Substitutions in an antibody Fv against a bacterial DUF4377 domain-containing protein

Target, the DUF4377 protein: MKYLALLALLSSSAFAGGIDSDCTLNGKKLYGKVQVVTSFADFKVEEVHSFPDLKVEKKSSFADDCGEWEFVDSFPDFTIEYVTSFPDFKVEFVSSFPGLP

Starting Fv: VH: QVQLQESGPGLVKPSQTLSLTCSFSGFSLTDAYMGVGWIRQPSGKGLEWLAHIDWEDEKYYNPSLKSRLTISKDTSKNQVSLKITSVTAADTAVYFCARLDLVHARFDDWGQGTLVTVSS VL: DIQMTQSTSSLSASVGDRVTITCRASQDINKKLSWYQQKPGKAVKLLIYYALLLASGVPSRFSGSGSGTDYTLTISSLQQEDFATYFCLQMNSNPRTFGQGTKLEIK

Backbone model:
């Protein structure tokens, strides 16, 4: 059945940390303008110092590629909430070479 | 290791300008969303935020002292300076500098503080 | 300006006690609240940020909670080294404002 094949493709593309190879999760690119919120975020994120799902470089502008995040107070591309357990993905903040590990 | 250290004159006469320097290591003010803030504590009293400067050279001042405060940085020397003009006895306090992390909304590393006494 | 109120200026407790310290903001601060520990002769130490996140190297007996205007620092089993003064700080808006502090003393 067409829907079974589509579901299987979706589940196989959402592996290892939940982030797709094109740097998307739940249809959202994991780069651009990011707002930290305290509830109802697009993603729950755990900050780690090893074995991240995504390496993030904090950018002041031109966050145009995987793992490049510009933090904003309004009009974000996506929102995050920092958590200590049960994250959607784990982030390590890096000074260079952002992206998928 | 992140370290911050305040230096100042110890004793300042009323009406003079108080100058403080924060020297730090283990991070740079070229690091995005980082900053350095100044906090003071009069003897036996609470903490008062005075000012901070960020990686983009944006400066923020406590409105209650705004006209008397000047904050600046020298990124190449890993130093931040604070000047307080027209000091009075009310400016006697321990002065701390601390690293500001704007992404995490916190002062995560503090200096030990330096005592400044304003006395005639 | 956002006023931060720690209604208890001094609190007595014994080693092993569960201790709570409260902090109230004059308006919603969106969990942009941090907790600090100050001991005589020591640098001020960050304990908690974003109301609930434990800072690196801080023992797990410390925890934070709250939202809106009401926030709590909890020490689940008080240790000898935990006798100190505790401050909250709001980072939602300028000016950044501290609570007046709560001194935790030996009973």
């Amino acid at each position: 059945m067409k829907y079974l094949a589509l579901l299987a493709l979706l589940s196989s593309s959402a592996f290892a940390g939940g982030i797709d190879s094109d740097c998307t999760l739940n249809g959202k690119k994991l780069y651009g303008k990011v707002q930290v919120v305290t509830s109802f975020a697009d993603f729950k994120v755990e900050e780690v110092h090893s074995f991240p799902d995504l390496k993030v470089e904090k950018k002041s502008s031109f966050a145009d590629d995987c793992g490049e995040w510009e933090f904003v107070d309004s009009f974000p591309d996506f929102t995050i909430e920092y958590v200590t357990s049960f994250p959607d993905f784990k982030v390590e903040f890096v000074s260079s070479f952002p992206g998928l590990p | 290791q992140v370290q911050l250290q305040e230096s100042g004159p110890g004793l300042v006469k009323p009406s003079q300008t108080l100058s403080l320097t924060c020297s730090f290591s283990g991070f740079s003010l070229t690091d995005a969303y980082m900053g350095v803030g100044w906090i003071r504590q009069p003897s036996g009293k609470g903490l008062e935020w005075l000012a901070h400067i960020d990686w983009e050279d944006e400066k923020y001042y406590n409105p209650s002292l705004k006209s008397r405060l000047t904050i600046s940085k020298d990124t190449s020397k890993n130093q931040v300076s604070l000047k307080i003009t027209s000091v009075t006895a009310a400016d006697t306090a321990v002065y701390f500098c601390a690293r500001l992390d704007l992404v995490h909304a916190r002062f995560d590393d503090w200096g030990q503080g330096t005592l400044v006494t304003v006395s005639s | 300006d956002i006023q931060m109120t720690q209604s208890t200026s001094s609190l007595s407790a014994s080693v092993g006690d569960r201790v709570t310290i409260t902090c109230r903001a004059s308006q919603d601060i969106n969990k942009k609240l941090s907790w600090y520990q100050q001991k005589p002769g020591k640098a001020v130490k960050l304990l908690i940020y974003y109301a609930l996140l434990l800072a690196s190297g801080v023992p797990s007996r410390f925890s934070g909670s709250g939202s809106g205007t009401d926030y709590t620092l909890t020490i689940s089993s008080l240790q000898q080294e935990d006798f100190a003064t505790y401050f909250c700080l709001q980072m939602n808006s300028n000016p950044r404002t501290f609570g007046q502090g709560t001194k935790l003393e030996i009973k």

The site comprises Val36, Glu47 and Tyr82 on the target's strands, with loop residues including Thr38, His49, Lys58 to Ser60, Phe71, Val83 and Thr84. Numbering is sequential along each chain. Antibody residues are marked VH or VL, and unmarked residues are the target's. All structures and changes in binding here come from computation, not experiment. Each variant is built on and compared with the incumbent, the best design so far, which is initially the starting Fv.

VL Tyr49→Ile + VL Tyr50→Asn replaces a framework tyrosine that grazes Glu47 and a CDR-L2 tyrosine that packs against Val36 and Tyr82. The variant is predicted to bind far worse and has no reliable pose. Small, polar asparagine probably cannot cover that hydrophobic patch, though either substitution could be responsible.

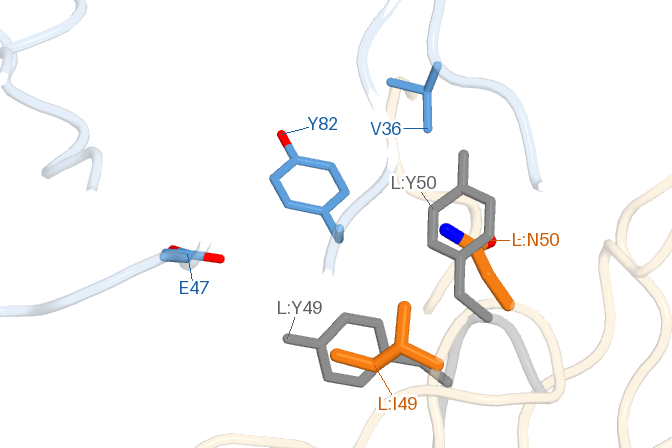
VL Tyr49→Ile + VL Tyr50→Asn near Val36, Glu47 and Tyr82, with old side chains gray, new ones orange and target residues blue. Only one of the repeated predictions is pictured each time, with dashes for its possible hydrogen bonds; a bond that most other predictions lack is treated as absent in the text.

VH Val103→Tyr + VL Leu53→Trp enlarges a CDR-H3 residue resting on Phe71 and a CDR-L2 residue resting on Tyr82 and Val83. It ranks far worse, with no dependable placement on the target. One or both rings may be too large for these occupied spaces.

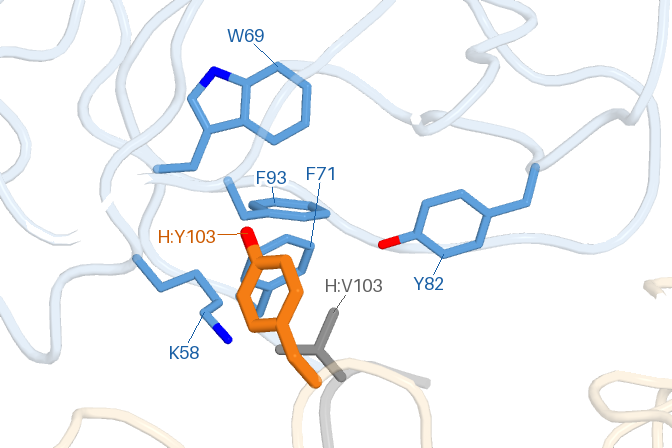
VH Val103→Tyr, laid onto the earlier design's pose, near Lys58, Phe71 and Tyr82.

VH Val103→Thr + VL Ser56→Met changes the same valine on Phe71 and a CDR-L2 serine with no lasting contact. The pair outperforms in silico and becomes the incumbent. VH Thr103 keeps Phe71 while packing against and hydrogen-bonding to Lys58, which also gains a salt bridge from VH Asp101. VL Met56 reaches His49. Threonine plausibly suits this spot by adding a hydroxyl to valine's shape, but the methionine may share the credit.

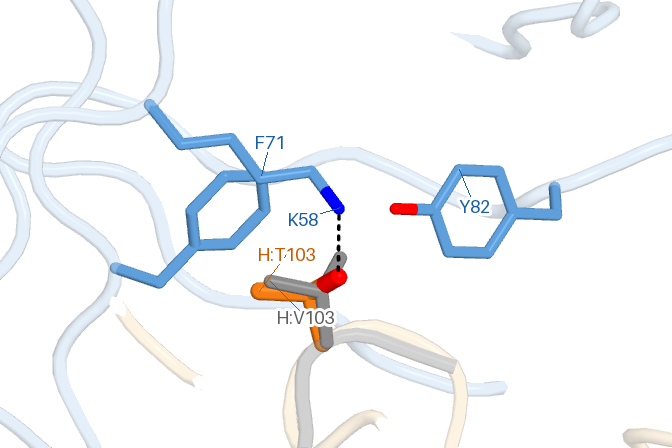
VH Val103→Thr beside Lys58, Phe71 and Tyr82.

VH Tyr33→Asp + VH Thr103→Leu alters two residues that pack against Lys58 and Phe71. The CDR-H1 tyrosine also lies against Lys59 and hydrogen-bonds to the backbone of Lys59 and Phe71. The change is computed to be strongly unfavorable, and no trustworthy pose emerges. Losing a ring and both hydroxyls likely outweighs any attraction between aspartate and the lysines.

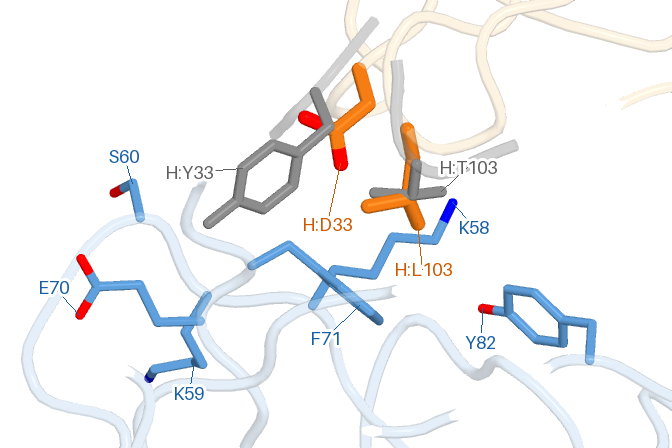
VH Tyr33→Asp + VH Thr103→Leu near Lys58, Lys59 and Phe71.

VH Ala32→Lys + VH Tyr33→Phe + VH His104→Leu involves that tyrosine, its neighbor that skims Lys58 to Ser60, and a CDR-H3 histidine that hydrogen-bonds to Glu47 and packs against Tyr82 and Phe93. This variant is far inferior by the score, its pose uncertain. Phenylalanine lacks the hydrogen-bonding hydroxyl, and the added lysine may repel the target's lysines, but the effects cannot be separated.

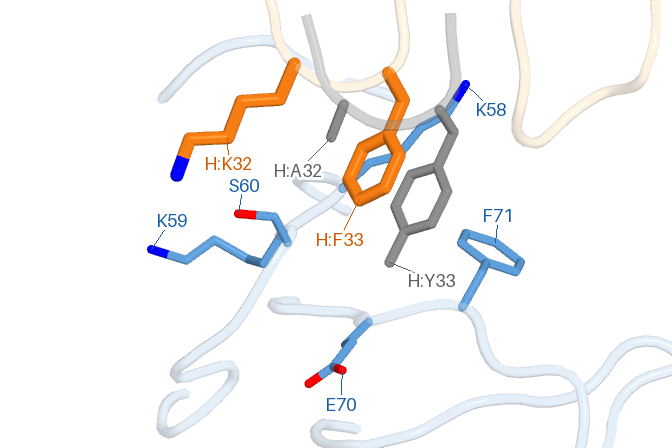
VH Ala32→Lys + VH Tyr33→Phe near Lys58, Lys59, Ser60 and Phe71.

VH Tyr60→Val changes a CDR-H2 residue that makes no steady contact. It ranks about the same, so the incumbent stays. Valine also remains clear of the target, which probably explains the indifference.

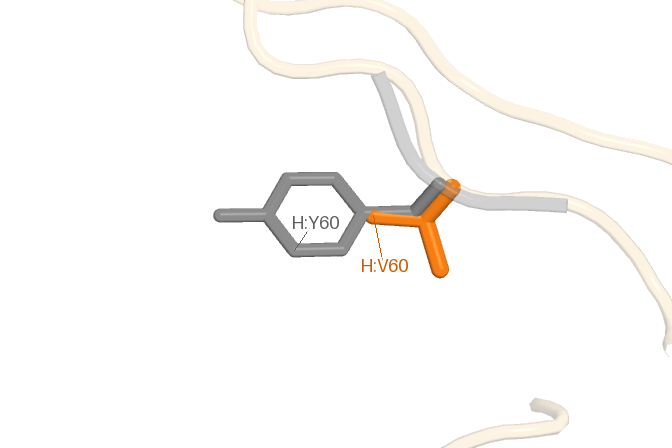
VH Tyr60→Val, with no target residue close enough to draw.

VH Tyr33→Asp + VL Lys31→Leu replaces the tyrosine on Lys58, Lys59 and Phe71, along with a CDR-L1 lysine lying against Thr38. Predicted binding is much worse, and the Fv cannot be placed reliably. Both variants carrying this aspartate lose their pose, which casts suspicion on it without clearing the leucine.

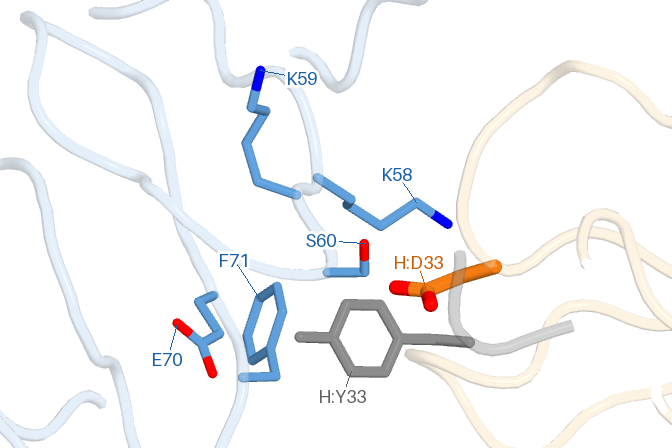
VH Tyr33→Asp near Lys58, Lys59 and Phe71.

VH Ala32→Ile + VL Leu52→Tyr enlarges residues that only brush the target, at Lys58 to Ser60 and at Thr84 respectively. The variant underperforms in silico. The isoleucine packs against Lys58 and Lys59, and the tyrosine packs against Tyr82 and hydrogen-bonds to its backbone, but the salt bridge from VH Asp101 to Lys58 disappears. The added contacts may not repay that loss.

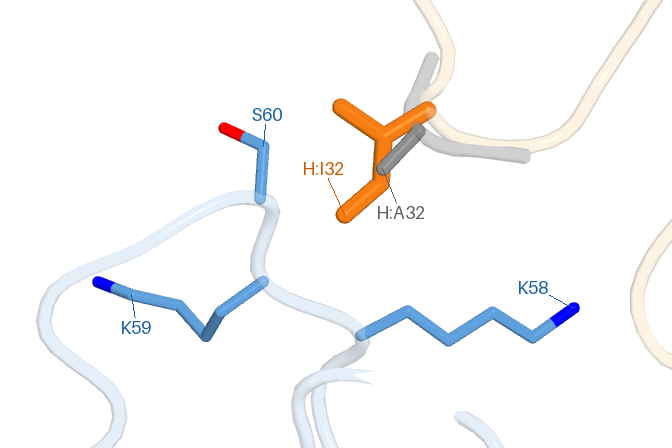
VH Ala32→Ile beside Lys58, Lys59 and Ser60.

VH His104→Met replaces the histidine that touches Glu47, Tyr82 and Phe93. Predicted binding is essentially unchanged, and the substitution is not kept. Methionine packs against the same residues without the hydrogen bond, while VH Arg106 forms a salt bridge with Glu47 and VH Ala32 settles on Ser60. These exchanges may roughly cancel.

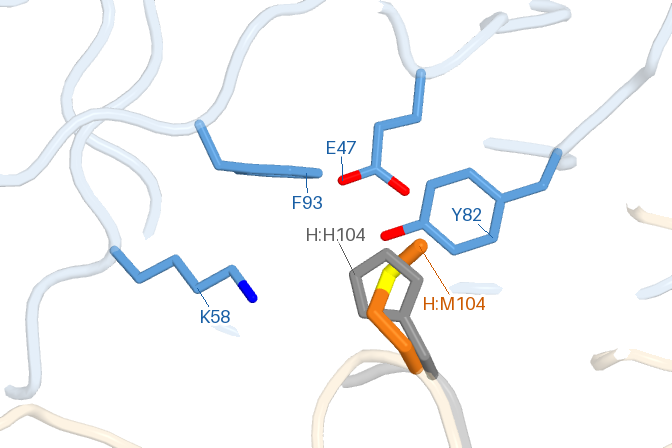
VH His104→Met among Glu47, Lys58, Tyr82 and Phe93.

VH Asp101→Ala + VL Lys31→Tyr changes the CDR-H3 partner of Lys58 and the lysine on Thr38. It ranks much worse and yields no credible pose. Alanine cannot form the salt bridge, a likely cost, although the ring beside Thr38 may also interfere.

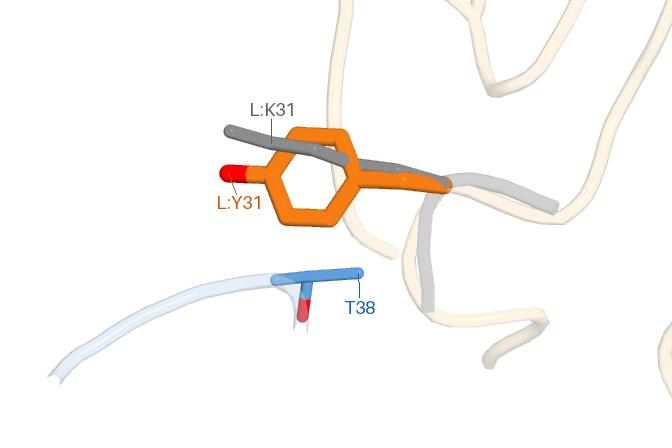
VL Lys31→Tyr, laid onto the earlier design's pose, beside Thr38.

VH Tyr33→His + VL Leu52→Val + VL Met56→Phe alters the tyrosine on Lys58, Lys59 and Phe71, the leucine near Thr84 and the methionine on His49. The combination is computed to be highly unfavorable, leaving the pose unresolved. Histidine may be too short to reproduce tyrosine's backbone hydrogen bonds, though the VL substitutions cloud that reading.

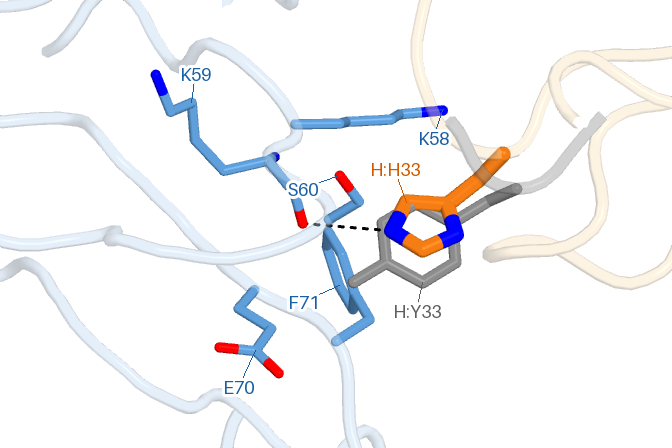
VH Tyr33→His near Lys58, Lys59 and Phe71.

VL Asn30→Tyr changes a CDR-L1 residue in marginal contact with Thr38. This variant is predicted to bind worse. The tyrosine's contact is just as marginal, so the contacts offer no explanation.

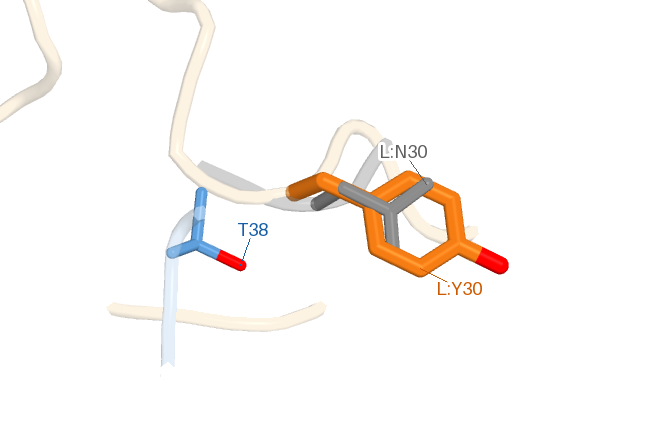
VL Asn30→Tyr near Thr38.

VH Ala105→Pro + VL Asn30→Glu + VL Ala55→Pro changes that asparagine near Thr38 and two alanines, in CDR-H3 and CDR-L2, that lack steady contacts. It is superior by the score and takes over as incumbent. The new residues touch little: VL Glu30 grazes Thr38, VL Pro55 grazes His49, and VH Pro105 stays clear. VH His104 trades Glu47 and Phe93 for packing on Phe71 and a hydrogen bond to Tyr82, VH Ala32 meets Ser60, and VL Leu53 leaves Val83. The prolines may stiffen their loops in a useful shape, but no substitution is tested alone.

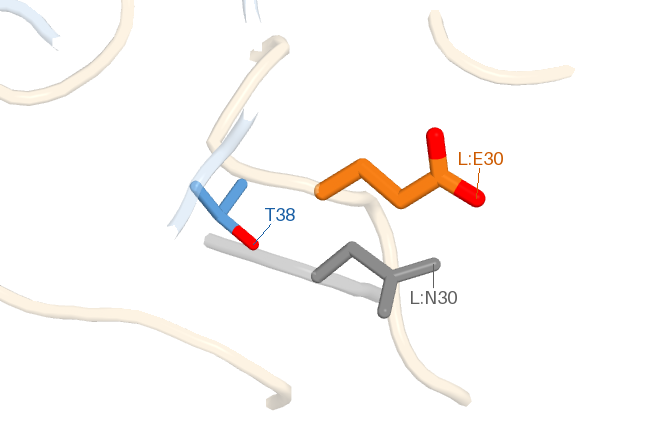
VL Asn30→Glu near Thr38.

VL Lys31→His + VL Tyr49→Lys + VL Pro55→Tyr replaces the lysine on Thr38, the framework tyrosine now hydrogen-bonded to Glu47, and the proline near His49. The variant underperforms badly in silico, with no settled pose. Offering Glu47 a positive charge is apparently not enough to offset whatever these changes disturb.

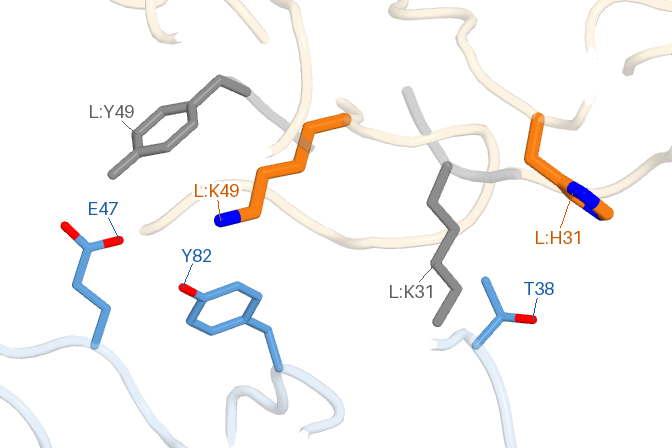
VL Lys31→His + VL Tyr49→Lys near Thr38, Glu47 and Tyr82.

VH Thr103→Tyr + VL Leu52→Val changes the threonine on Lys58 and Phe71 and a leucine that now packs against Tyr82 and Thr84. It is predicted to bind far worse, without a convincing pose. Crowding by tyrosine at VH 103 would fit both of its appearances, but the shorter valine has also appeared only in variants that lose their pose.

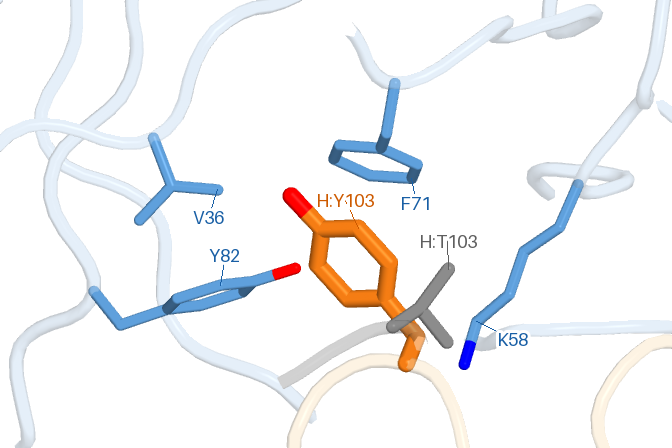
VH Thr103→Tyr near Val36, Lys58, Phe71 and Tyr82.

VH Tyr60→Val + VH His104→Met combines the noncontacting CDR-H2 position with the histidine now on Phe71 and Tyr82. The pair ranks better and is carried forward. Methionine packs against Tyr82 and Phe93, while valine still touches nothing on the target. Each was neutral alone on the previous incumbent, so the gain may depend on their pairing or on the intervening changes, such as adjacent VH Pro105.

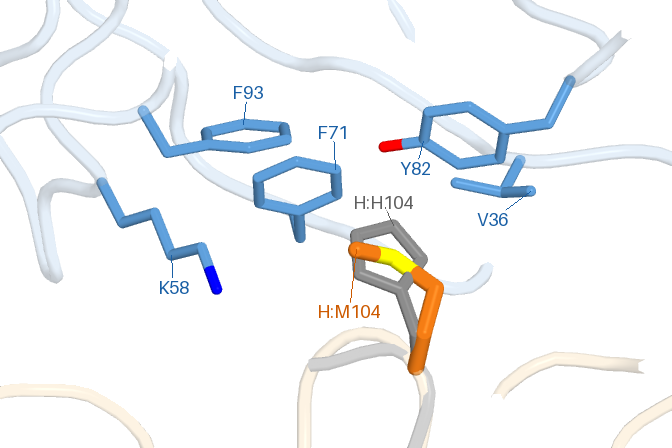
VH His104→Met near Phe71, Tyr82 and Phe93.

VL Tyr49→Gly removes the framework side chain that hydrogen-bonds to Glu47. The substitution is computed to be favorable and joins the incumbent. Glycine makes no steady contact, but VL Leu52 gains Val83, VH Met104 leaves Tyr82 and Phe93, and VH Arg106 no longer sits near the like-charged Lys58. Removing the ring may let the loops reseat and ease that repulsion, room that the larger isoleucine and lysine tried here might not give.

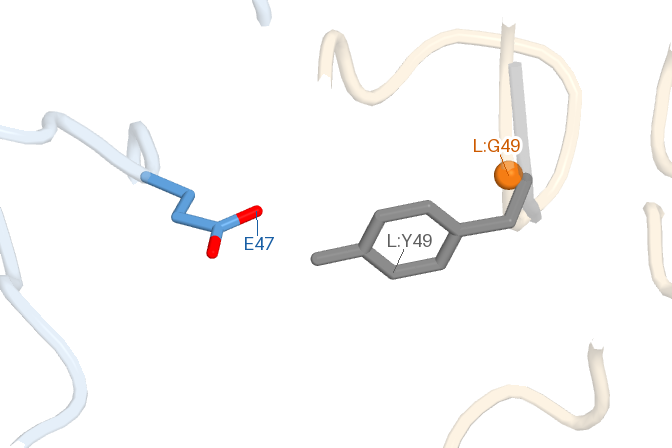
VL Tyr49→Gly near Glu47.

VL Lys31→Pro + VL Leu53→Ser + VL Met56→Tyr replaces residues packed against Thr38, Tyr82 and His49 respectively, the methionine also making a backbone hydrogen bond to His49. The variant ranks far worse. Proline loses Thr38, serine only skims Thr84, and tyrosine packs against His49 without the hydrogen bond. VL Leu52 also lets go of Tyr82, Val83 and Thr84. New contacts from VH Trp55 to Ser60, VH Met104 to Tyr82 and VH Arg106 to Glu47 seemingly cannot make up for the loosened VL surface.

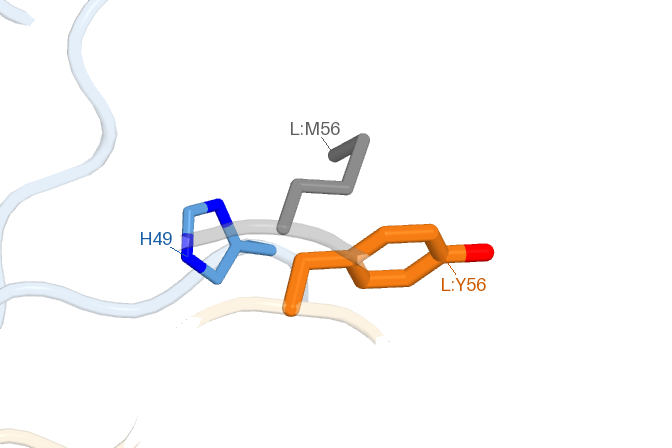
VL Met56→Tyr beside His49.

The best design overall is the incumbent that gained VL Gly49. It also carries VH Val60, Thr103, Met104 and Pro105, and VL Glu30, Pro55 and Met56. It ranks far better than the start, and its interface is predicted with confidence.

Final Fv: VH: QVQLQESGPGLVKPSQTLSLTCSFSGFSLTDAYMGVGWIRQPSGKGLEWLAHIDWEDEKVYNPSLKSRLTISKDTSKNQVSLKITSVTAADTAVYFCARLDLTMPRFDDWGQGTLVTVSS VL: DIQMTQSTSSLSASVGDRVTITCRASQDIEKKLSWYQQKPGKAVKLLIGYALLLPMGVPSRFSGSGSGTDYTLTISSLQQEDFATYFCLQMNSNPRTFGQGTKLEIK

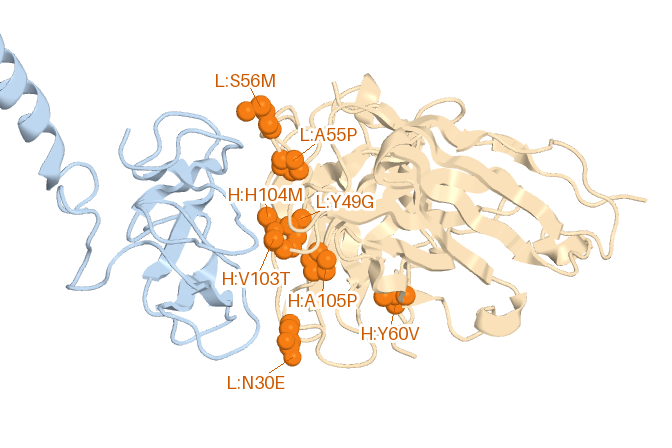
The whole final complex, with the target pale blue, the binder pale orange and side chains that differ from the start as orange spheres.

Around Lys58 and Phe71, the predictions favor a tyrosine at VH 33 that both packs and hydrogen-bonds to the target's backbone, an aspartate at VH 101 for the salt bridge, and a small hydroxyl-bearing residue at VH 103, with compact VH Ala32 against Ser60. On the patch from Val36 to Tyr82, Val83 and Thr84, they favor aromatic and aliphatic cover from VL Tyr50, Leu52 and Leu53. VL Lys31 lies against Thr38, while VL Met56 packs against His49 and, like VL Leu54, makes a backbone hydrogen bond to it. Glycine is preferred over tyrosine at VL 49, and a hydrogen bond to Glu47 appears dispensable.

The predictions argue against replacing VH Tyr33 or VL Lys31, breaking the salt bridge to Lys58, placing a ring at VH 103 or shrinking the CDR-L2 residues on Tyr82. Those warnings rest on combined substitutions, whereas tyrosine at VL 30 is unfavorable by itself.